Antibody Fv variants against a molybdopterin synthase sulfur carrier subunit

This site on the Loigolactobacillus molybdopterin synthase sulfur carrier subunit mixes exposed hydrophobic side chains with an aspartate, a glutamine and a glycine-rich tail. A binder has to cover the nonpolar surface while leaving the polar groups a partner, either water or a group of its own.

Target sequence: MFTVKLFAVLAEQVAQNEVQLPLKTPITAATVKQAMAKKFPQTTPVLTDCLVAVNQTFVTDESFQPEEVREVALIPPVSGG

Starting Fv: VH: QVQLQESGPGLVKPSETLSLTCTVSGFSSELEAVHWVRQAPGKGLEWLGVIYVTGIHGYNTPFTSRLTISVDTSKNQFSLKLSSVTAADTAVYYCARHDGSDNFHWGQGTLVTVSS VL: EIVLTQSPDFQSVTPKEKVTITCRASQSVSNHLHWYQQKPDQSPKLLIKHATTLVSGIPSRFSGSGSGTDFTLTINSLEAEDAATYYCQQAKGLPFTFGQGTKLEIK

The predicted pose of the binder on its target:
Amino acid sequence: MFTVKLFAVLAEQVAQNEVQLPLKTPITAATVKQAMAKKFPQTTPVLTDCLVAVNQTFVTDESFQPEEVREVALIPPVSGG
Amino acid sequence: QVQLQESGPGLVKPSETLSLTCTVSGFSSELEAVHWVRQAPGKGLEWLGVIYVTGIHGYNTPFTSRLTISVDTSKNQFSLKLSSVTAADTAVYYCARHDGSDNFHWGQGTLVTVSS
Amino acid sequence: EIVLTQSPDFQSVTPKEKVTITCRASQSVSNHLHWYQQKPDQSPKLLIKHATTLVSGIPSRFSGSGSGTDFTLTINSLEAEDAATYYCQQAKGLPFTFGQGTKLEIK
């Protein structure tokens, strides 16, 4: 289980600033979004445009082992962009 | 309203570190971010990276080993450091702020020349 | 990374004419495509955000259209002050990227 920080519309949709997600190896931006959409299906439309940060750095196609991950954040698009 | 001002030395010697500050005034929120963009003389725009007020950041791939972008929220300052500069790093450097609403504001830019 | 290709690179135009500039993305950017105007020695100025939304204070002769991969900036009746370089920019994914620019000159 991993702590995922939520902001703006994501936090509003789930009424929480953080959630716990079961992340499968390899941990990637895509698998974080997949886990979020599975647990909170209402977030799926917003997740398409979200950026993912691991350990305070935005990631694209990098993969991580569980022991490398200290925190995860989902940053939704602001003002529709 | 949001105002941005880039500041730093206009001349940097090769192999040294280019250091810039963007001072931002106005309101802030946790989704505010500053982007750094540069433009070499006569060339197009090149995105360098972004940092959010939370410290979350990302860099353009060619710069990942040389670029550091940071924020000091107590001073409303965003900083850029680019190490090991060459003449290819001569450019006008812009900071641009997205304020968490539908507003995007550019600074006026500052020319940095890399020369012996 | 997402490559943006503008067309044309350069265009010499007569005042009052309609001008069309296109931007093609190498993969879908949905509506996360913005248009900028840049005059010599000035910072870029945002004209159109999210493909179609005119920014407050920008003249109504400017408009944007498209979604996905094909986008168009239109200037319906060119004014002399519109001579500038125009850039599209995508904000769908990192790294953010710009088109190579389209320079408009007045005949």

All structures here are models, and every effect on binding is predicted from them rather than measured. Binder residues are marked VH or VL, and numbering runs sequentially along each chain, not by an antibody scheme. Each mutant is made from and compared with the parent sequence, meaning the best design up to that point.

Mutant 1. VH T54→Y replaces a CDR-H2 threonine whose backbone hydrogen-bonds to target Q56. The mutant comes out far behind in the prediction and is dropped. The tyrosine lies against target F7, but the hydrogen bond is gone, the pose shifts and VH L31 loses its own contact with F7. The ring is probably too large to fit without displacing the loop.

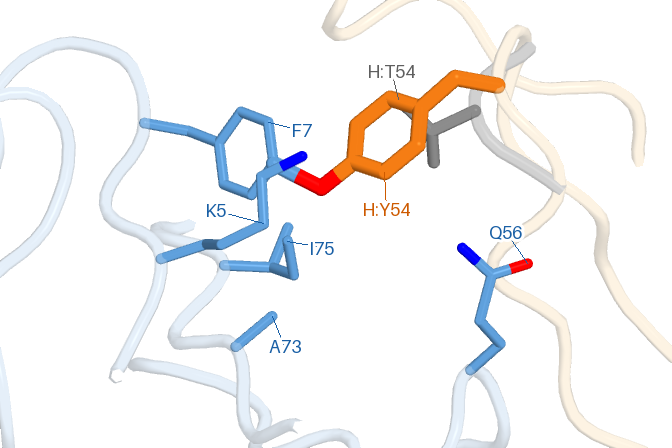
VH T54→Y near target F7, Q56 and I75, with the old side chain gray, the new one orange and target residues blue. The close-ups each come from a single predicted structure, whose polar contacts are dashed; only those that persist from model to model count as bonds in the text.

Mutant 2. VH H98→P changes a CDR-H3 histidine that rests against target V78. The prediction is about level, so the parent sequence stays. Proline makes no lasting target contact, and VH H57 loses its hydrogen bond to target T57. Neither interaction seems essential.

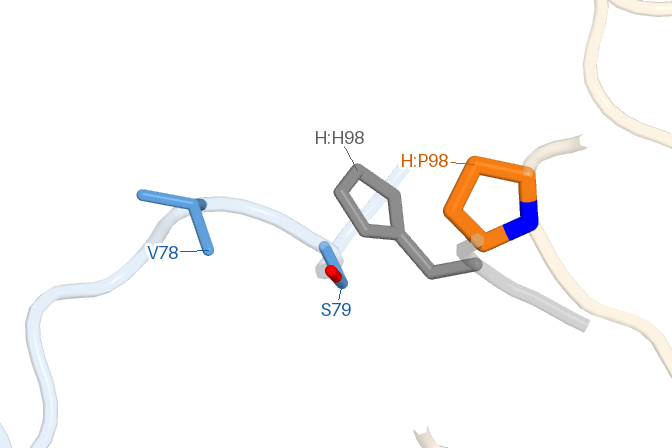
VH H98→P with target V78 and S79.

Mutant 3. VH H98→Q puts an amide in place of the same histidine beside target V78. This mutant comes out ahead in the prediction and becomes the parent sequence. Glutamine has no stable target contact either, but VH D102 now meets V78. Since proline also removes the ring and brings no gain, the benefit may come from how a flexible polar side chain lets CDR-H3 settle.

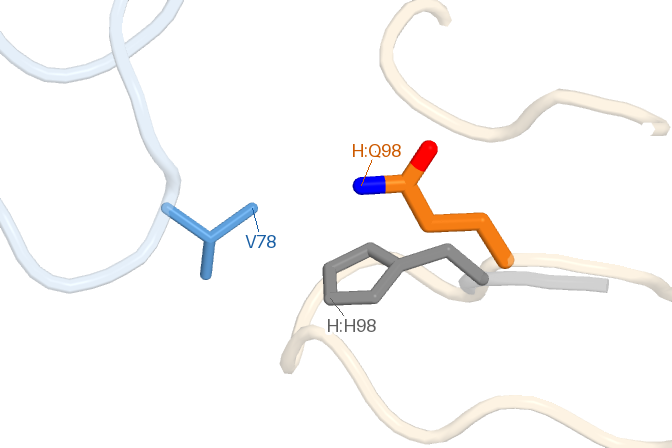
VH H98→Q with target V78.

Mutant 4. VH T54→I and VH D102→G are made together. In the parent sequence, the threonine touches target F7 and bonds through its backbone to target Q56, while the aspartate lies against target V78. The prediction puts the pair ahead, and both are carried forward. Isoleucine keeps both of the threonine's interactions, whereas glycine only grazes V78. Nearby, VH L31 gains contact with target P76 and VH I56 with target I75. Isoleucine is branched like threonine and smaller than tyrosine, so it may add nonpolar surface without moving the loop, but neither substitution can be credited alone.

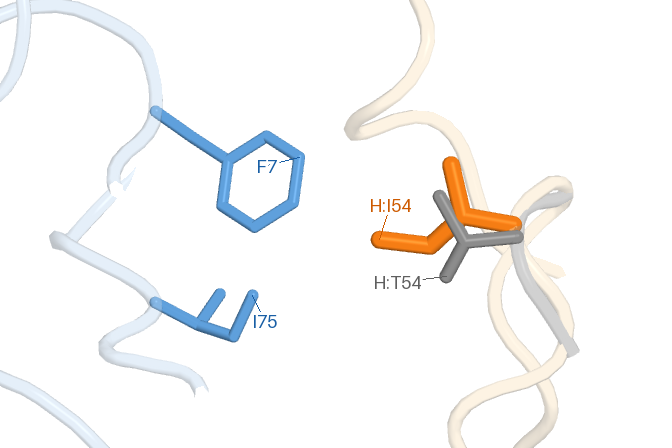
VH T54→I with target F7 and I75.

Mutant 5. VH H57→K alters a CDR-H2 residue that pairs backbone to backbone with target Q56 and F58, and also hydrogen-bonds to target T57 and the Q56 backbone. Mutant and parent sequence come out about even, and histidine is retained. Lysine keeps only the main-chain pairing, which suggests that this is the important part of the contact.

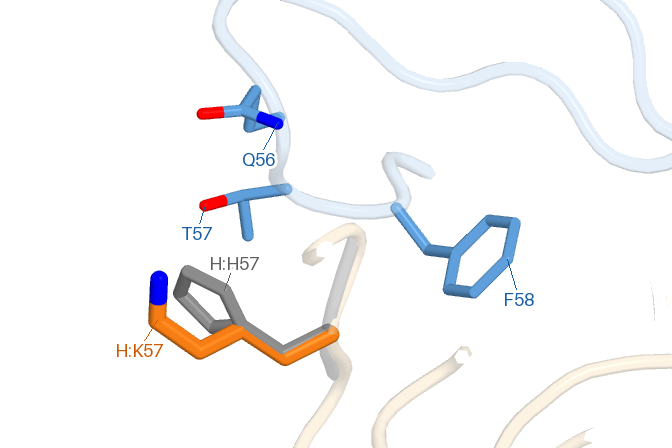
VH H57→K with target Q56, T57 and F58.

Mutant 6. VL S30→K lengthens a CDR-L1 residue that just brushes target D49. The prediction hardly moves, and the substitution is not kept. Lysine forms a salt bridge with D49 and a hydrogen bond to target T48, but VL K92 loses its salt bridge to the same aspartate. One cation apparently takes over from another.

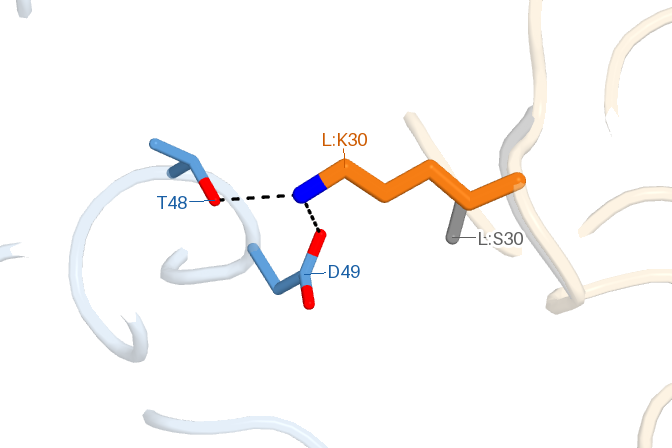
VL S30→K with target T48 and D49.

Mutant 7. VL A91→L enlarges a CDR-L3 residue with no consistent target contact. It comes out ahead in the prediction and joins the parent sequence. Leucine makes no regular contact either, yet VL F96 now rests on target L51. The larger side chain may fill space within the antibody and position that phenylalanine.

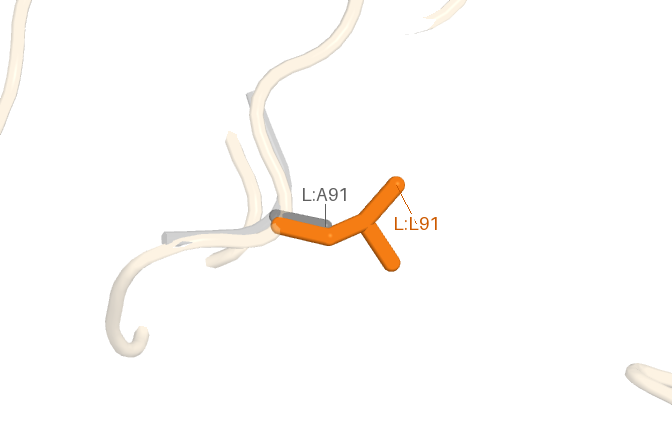
VL A91→L, with no target residue close enough to be drawn.

Mutant 8. VH S101→T adds a methyl group to a CDR-H3 serine that skims target V78, S79 and G80. The predicted result is a near tie, and serine stays. Threonine only brushes V78 and S79, so the methyl probably buries little surface.

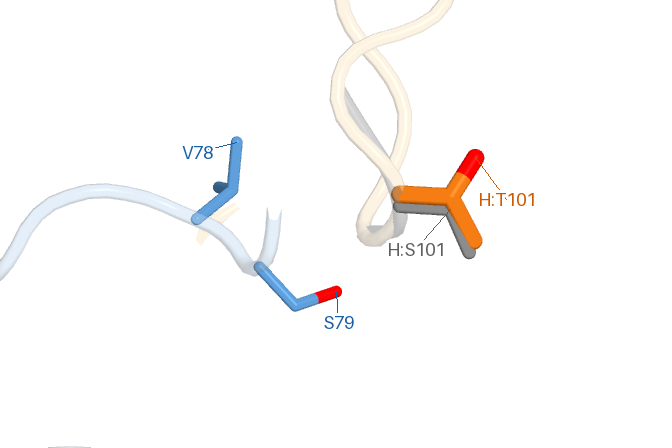
VH S101→T with target V78 and S79.

Mutant 9. VH E30→D shortens a CDR-H1 side chain lying against target F7. With no clear difference in the prediction, the parent sequence stands. Aspartate still reaches F7, so the contact seems to tolerate either length.

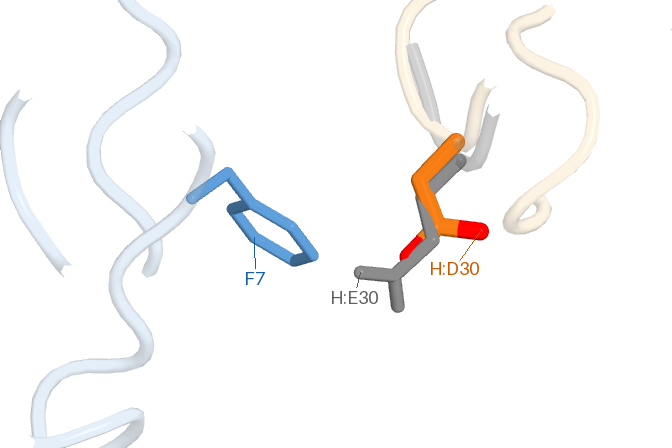
VH E30→D with target F7.

Mutant 10. VL H50→R replaces a CDR-L2 histidine that hydrogen-bonds to the backbone of target V78 and G80 and sits against S79 and G80. The mutant comes out about level and is set aside. Arginine makes only glancing contact with target V78 and S79. The contacts do not explain why losing those bonds costs so little.

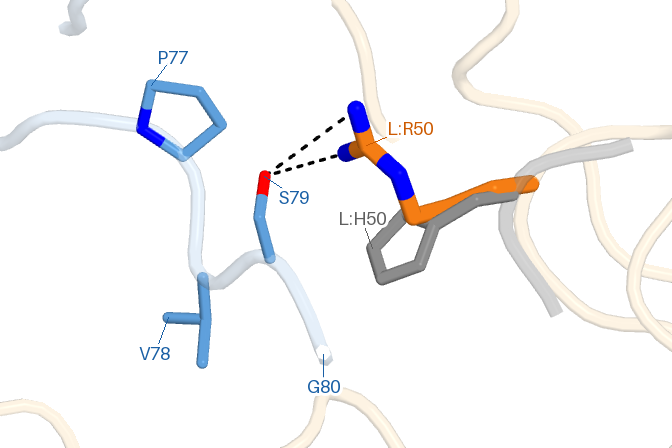
VL H50→R with target P77, V78, S79 and G80.

Mutant 11. VH H57→K is made again, now alongside VL L91. Here the histidine pairs with the main chain of target Q56 and F58 and has its extra bond to the Q56 backbone, but none to target T57. The prediction is again about even, leaving the parent sequence unchanged. Lysine preserves the main-chain pairing, which appears to be enough.

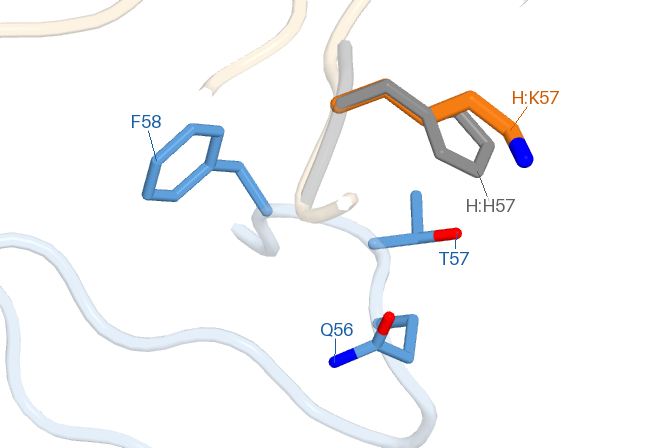
VH H57→K beside target Q56, T57 and F58.

Mutant 12. VH V50→W puts a large aromatic ring where a CDR-H2 valine meets target F58. It falls behind in the prediction and is discarded. Tryptophan touches both F58 and target L51, but VL F96 loses L51 and VH I56 loses target I75. The added bulk likely crowds out packing that its neighbours already provide.

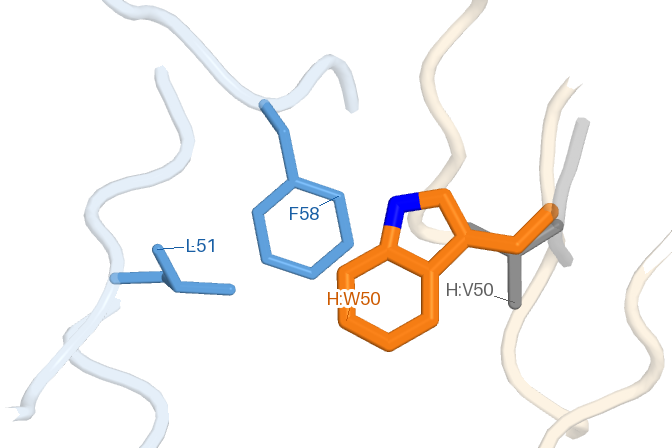
VH V50→W with target L51 and F58.

Mutant 13. VH G102→D is combined with VL S30→R. The glycine lightly touches target V78 and S79, and the serine lightly touches target D49. Together they come out roughly level with the parent sequence, and neither is adopted. The restored aspartate lies against V78, while arginine contacts target T48 and forms a salt bridge with D49. Both effects may be small, or they may cancel.

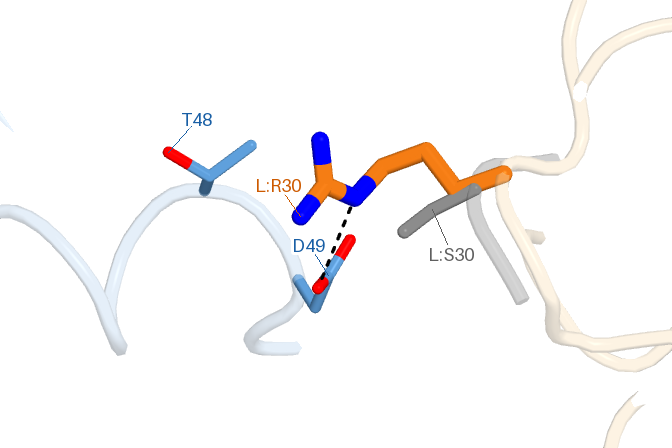
VL S30→R with target T48 and D49.

Mutant 14. VH S101→R places a long cation where serine grazes target V78, S79 and G80. Little changes in the prediction, so serine remains. Arginine extends to target G81 but touches the whole tail only faintly. As with threonine, the side chain seems to find nothing firm to hold.

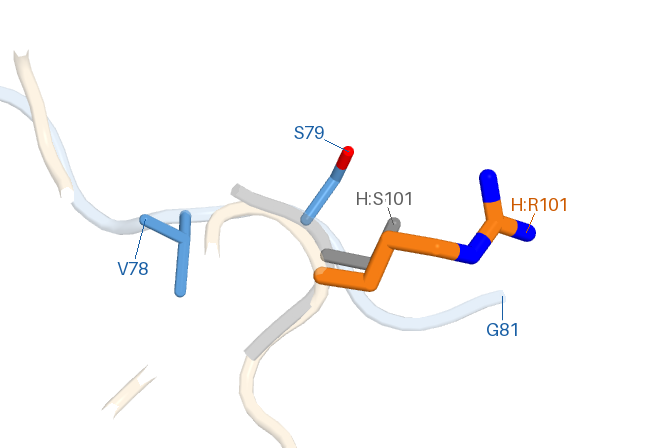
VH S101→R with target V78, S79 and G81.

Mutant 15. VL H32→K changes a CDR-L1 histidine that hydrogen-bonds to target D49 and lies against both D49 and P77. The mutant is neither clearly ahead nor behind in the prediction and is not carried forward. Lysine keeps both contacts and makes a salt bridge in place of the hydrogen bond. The cost of pulling the charges out of water may offset their attraction.

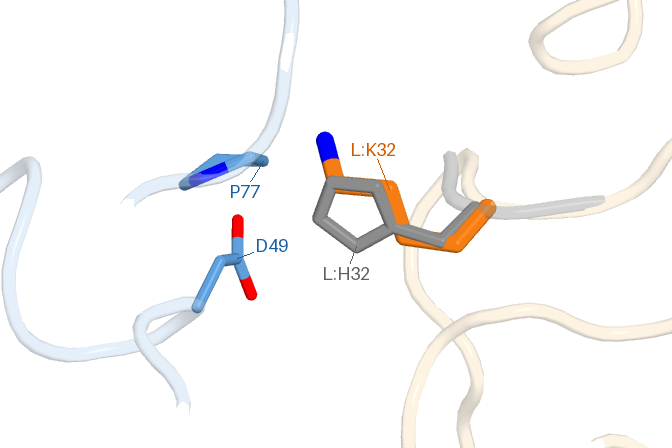
VL H32→K with target D49 and P77.

Mutant 16. VH V50→T and VH G55→P alter CDR-H2, where the valine rests on target F58 and the glycine brushes target Q56. The pair comes out behind in the prediction, and the parent sequence is kept. Threonine has no stable target contact, proline still only brushes Q56, and VH L31 trades target I75 for V78. Lost nonpolar contact with F58 is a plausible cause, but so is backbone strain from proline.

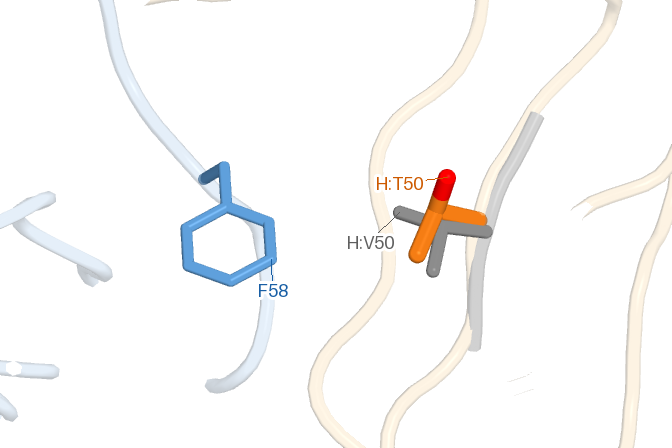
VH V50→T with target F58.

Mutant 17. VH G100→S adds a side chain to a CDR-H3 glycine at the fringe of target V78 and S79. The prediction is essentially unchanged, and glycine stays. Serine has the same faint contacts, which suggests there is room for it but little to gain.

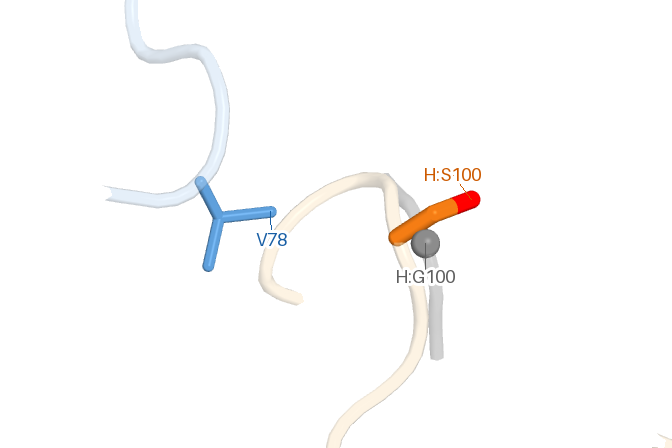
VH G100→S with target V78.

The best design overall is mutant 7, which carries VH T54→I, VH H98→Q, VH D102→G and VL A91→L. It comes out far ahead of the starting Fv in the prediction, and its interface is modelled with confidence.

Final Fv: VH: QVQLQESGPGLVKPSETLSLTCTVSGFSSELEAVHWVRQAPGKGLEWLGVIYVIGIHGYNTPFTSRLTISVDTSKNQFSLKLSSVTAADTAVYYCARQDGSGNFHWGQGTLVTVSS VL: EIVLTQSPDFQSVTPKEKVTITCRASQSVSNHLHWYQQKPDQSPKLLIKHATTLVSGIPSRFSGSGSGTDFTLTINSLEAEDAATYYCQQLKGLPFTFGQGTKLEIK

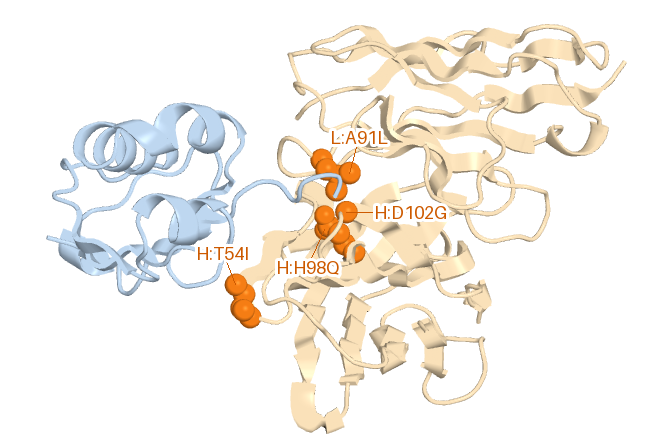
The whole final complex, with the target pale blue, the binder pale orange and the side chains that differ from the start as orange spheres.

Against this target, the predictions favor closely fitted hydrophobic packing. VH V50, Y52 and I56 and VL L94 surround target F58, while VL L94 and F96 cover target L51. VH L31 and I54 meet target F7, and VH L31, Y52 and I56 share target I75. Compact branched side chains suit VH 50 and 54. Main-chain hydrogen bonds from VH 54 to target Q56, and from VH 57 to target Q56 and F58, appear to anchor CDR-H2, with either histidine or lysine serving at 57. Away from direct contact, the predictions favor glutamine at VH 98 and leucine at VL 91.

At the polar edge, VL H32 and K92 already partner target D49, and further cations there bring no predicted gain. Neither do the larger side chains tried at VH 100, VH 101 and VL 50, which face the target's tail. The changes to avoid are tyrosine at VH 54, tryptophan at VH 50, and the combination of threonine at VH 50 with proline at VH 55.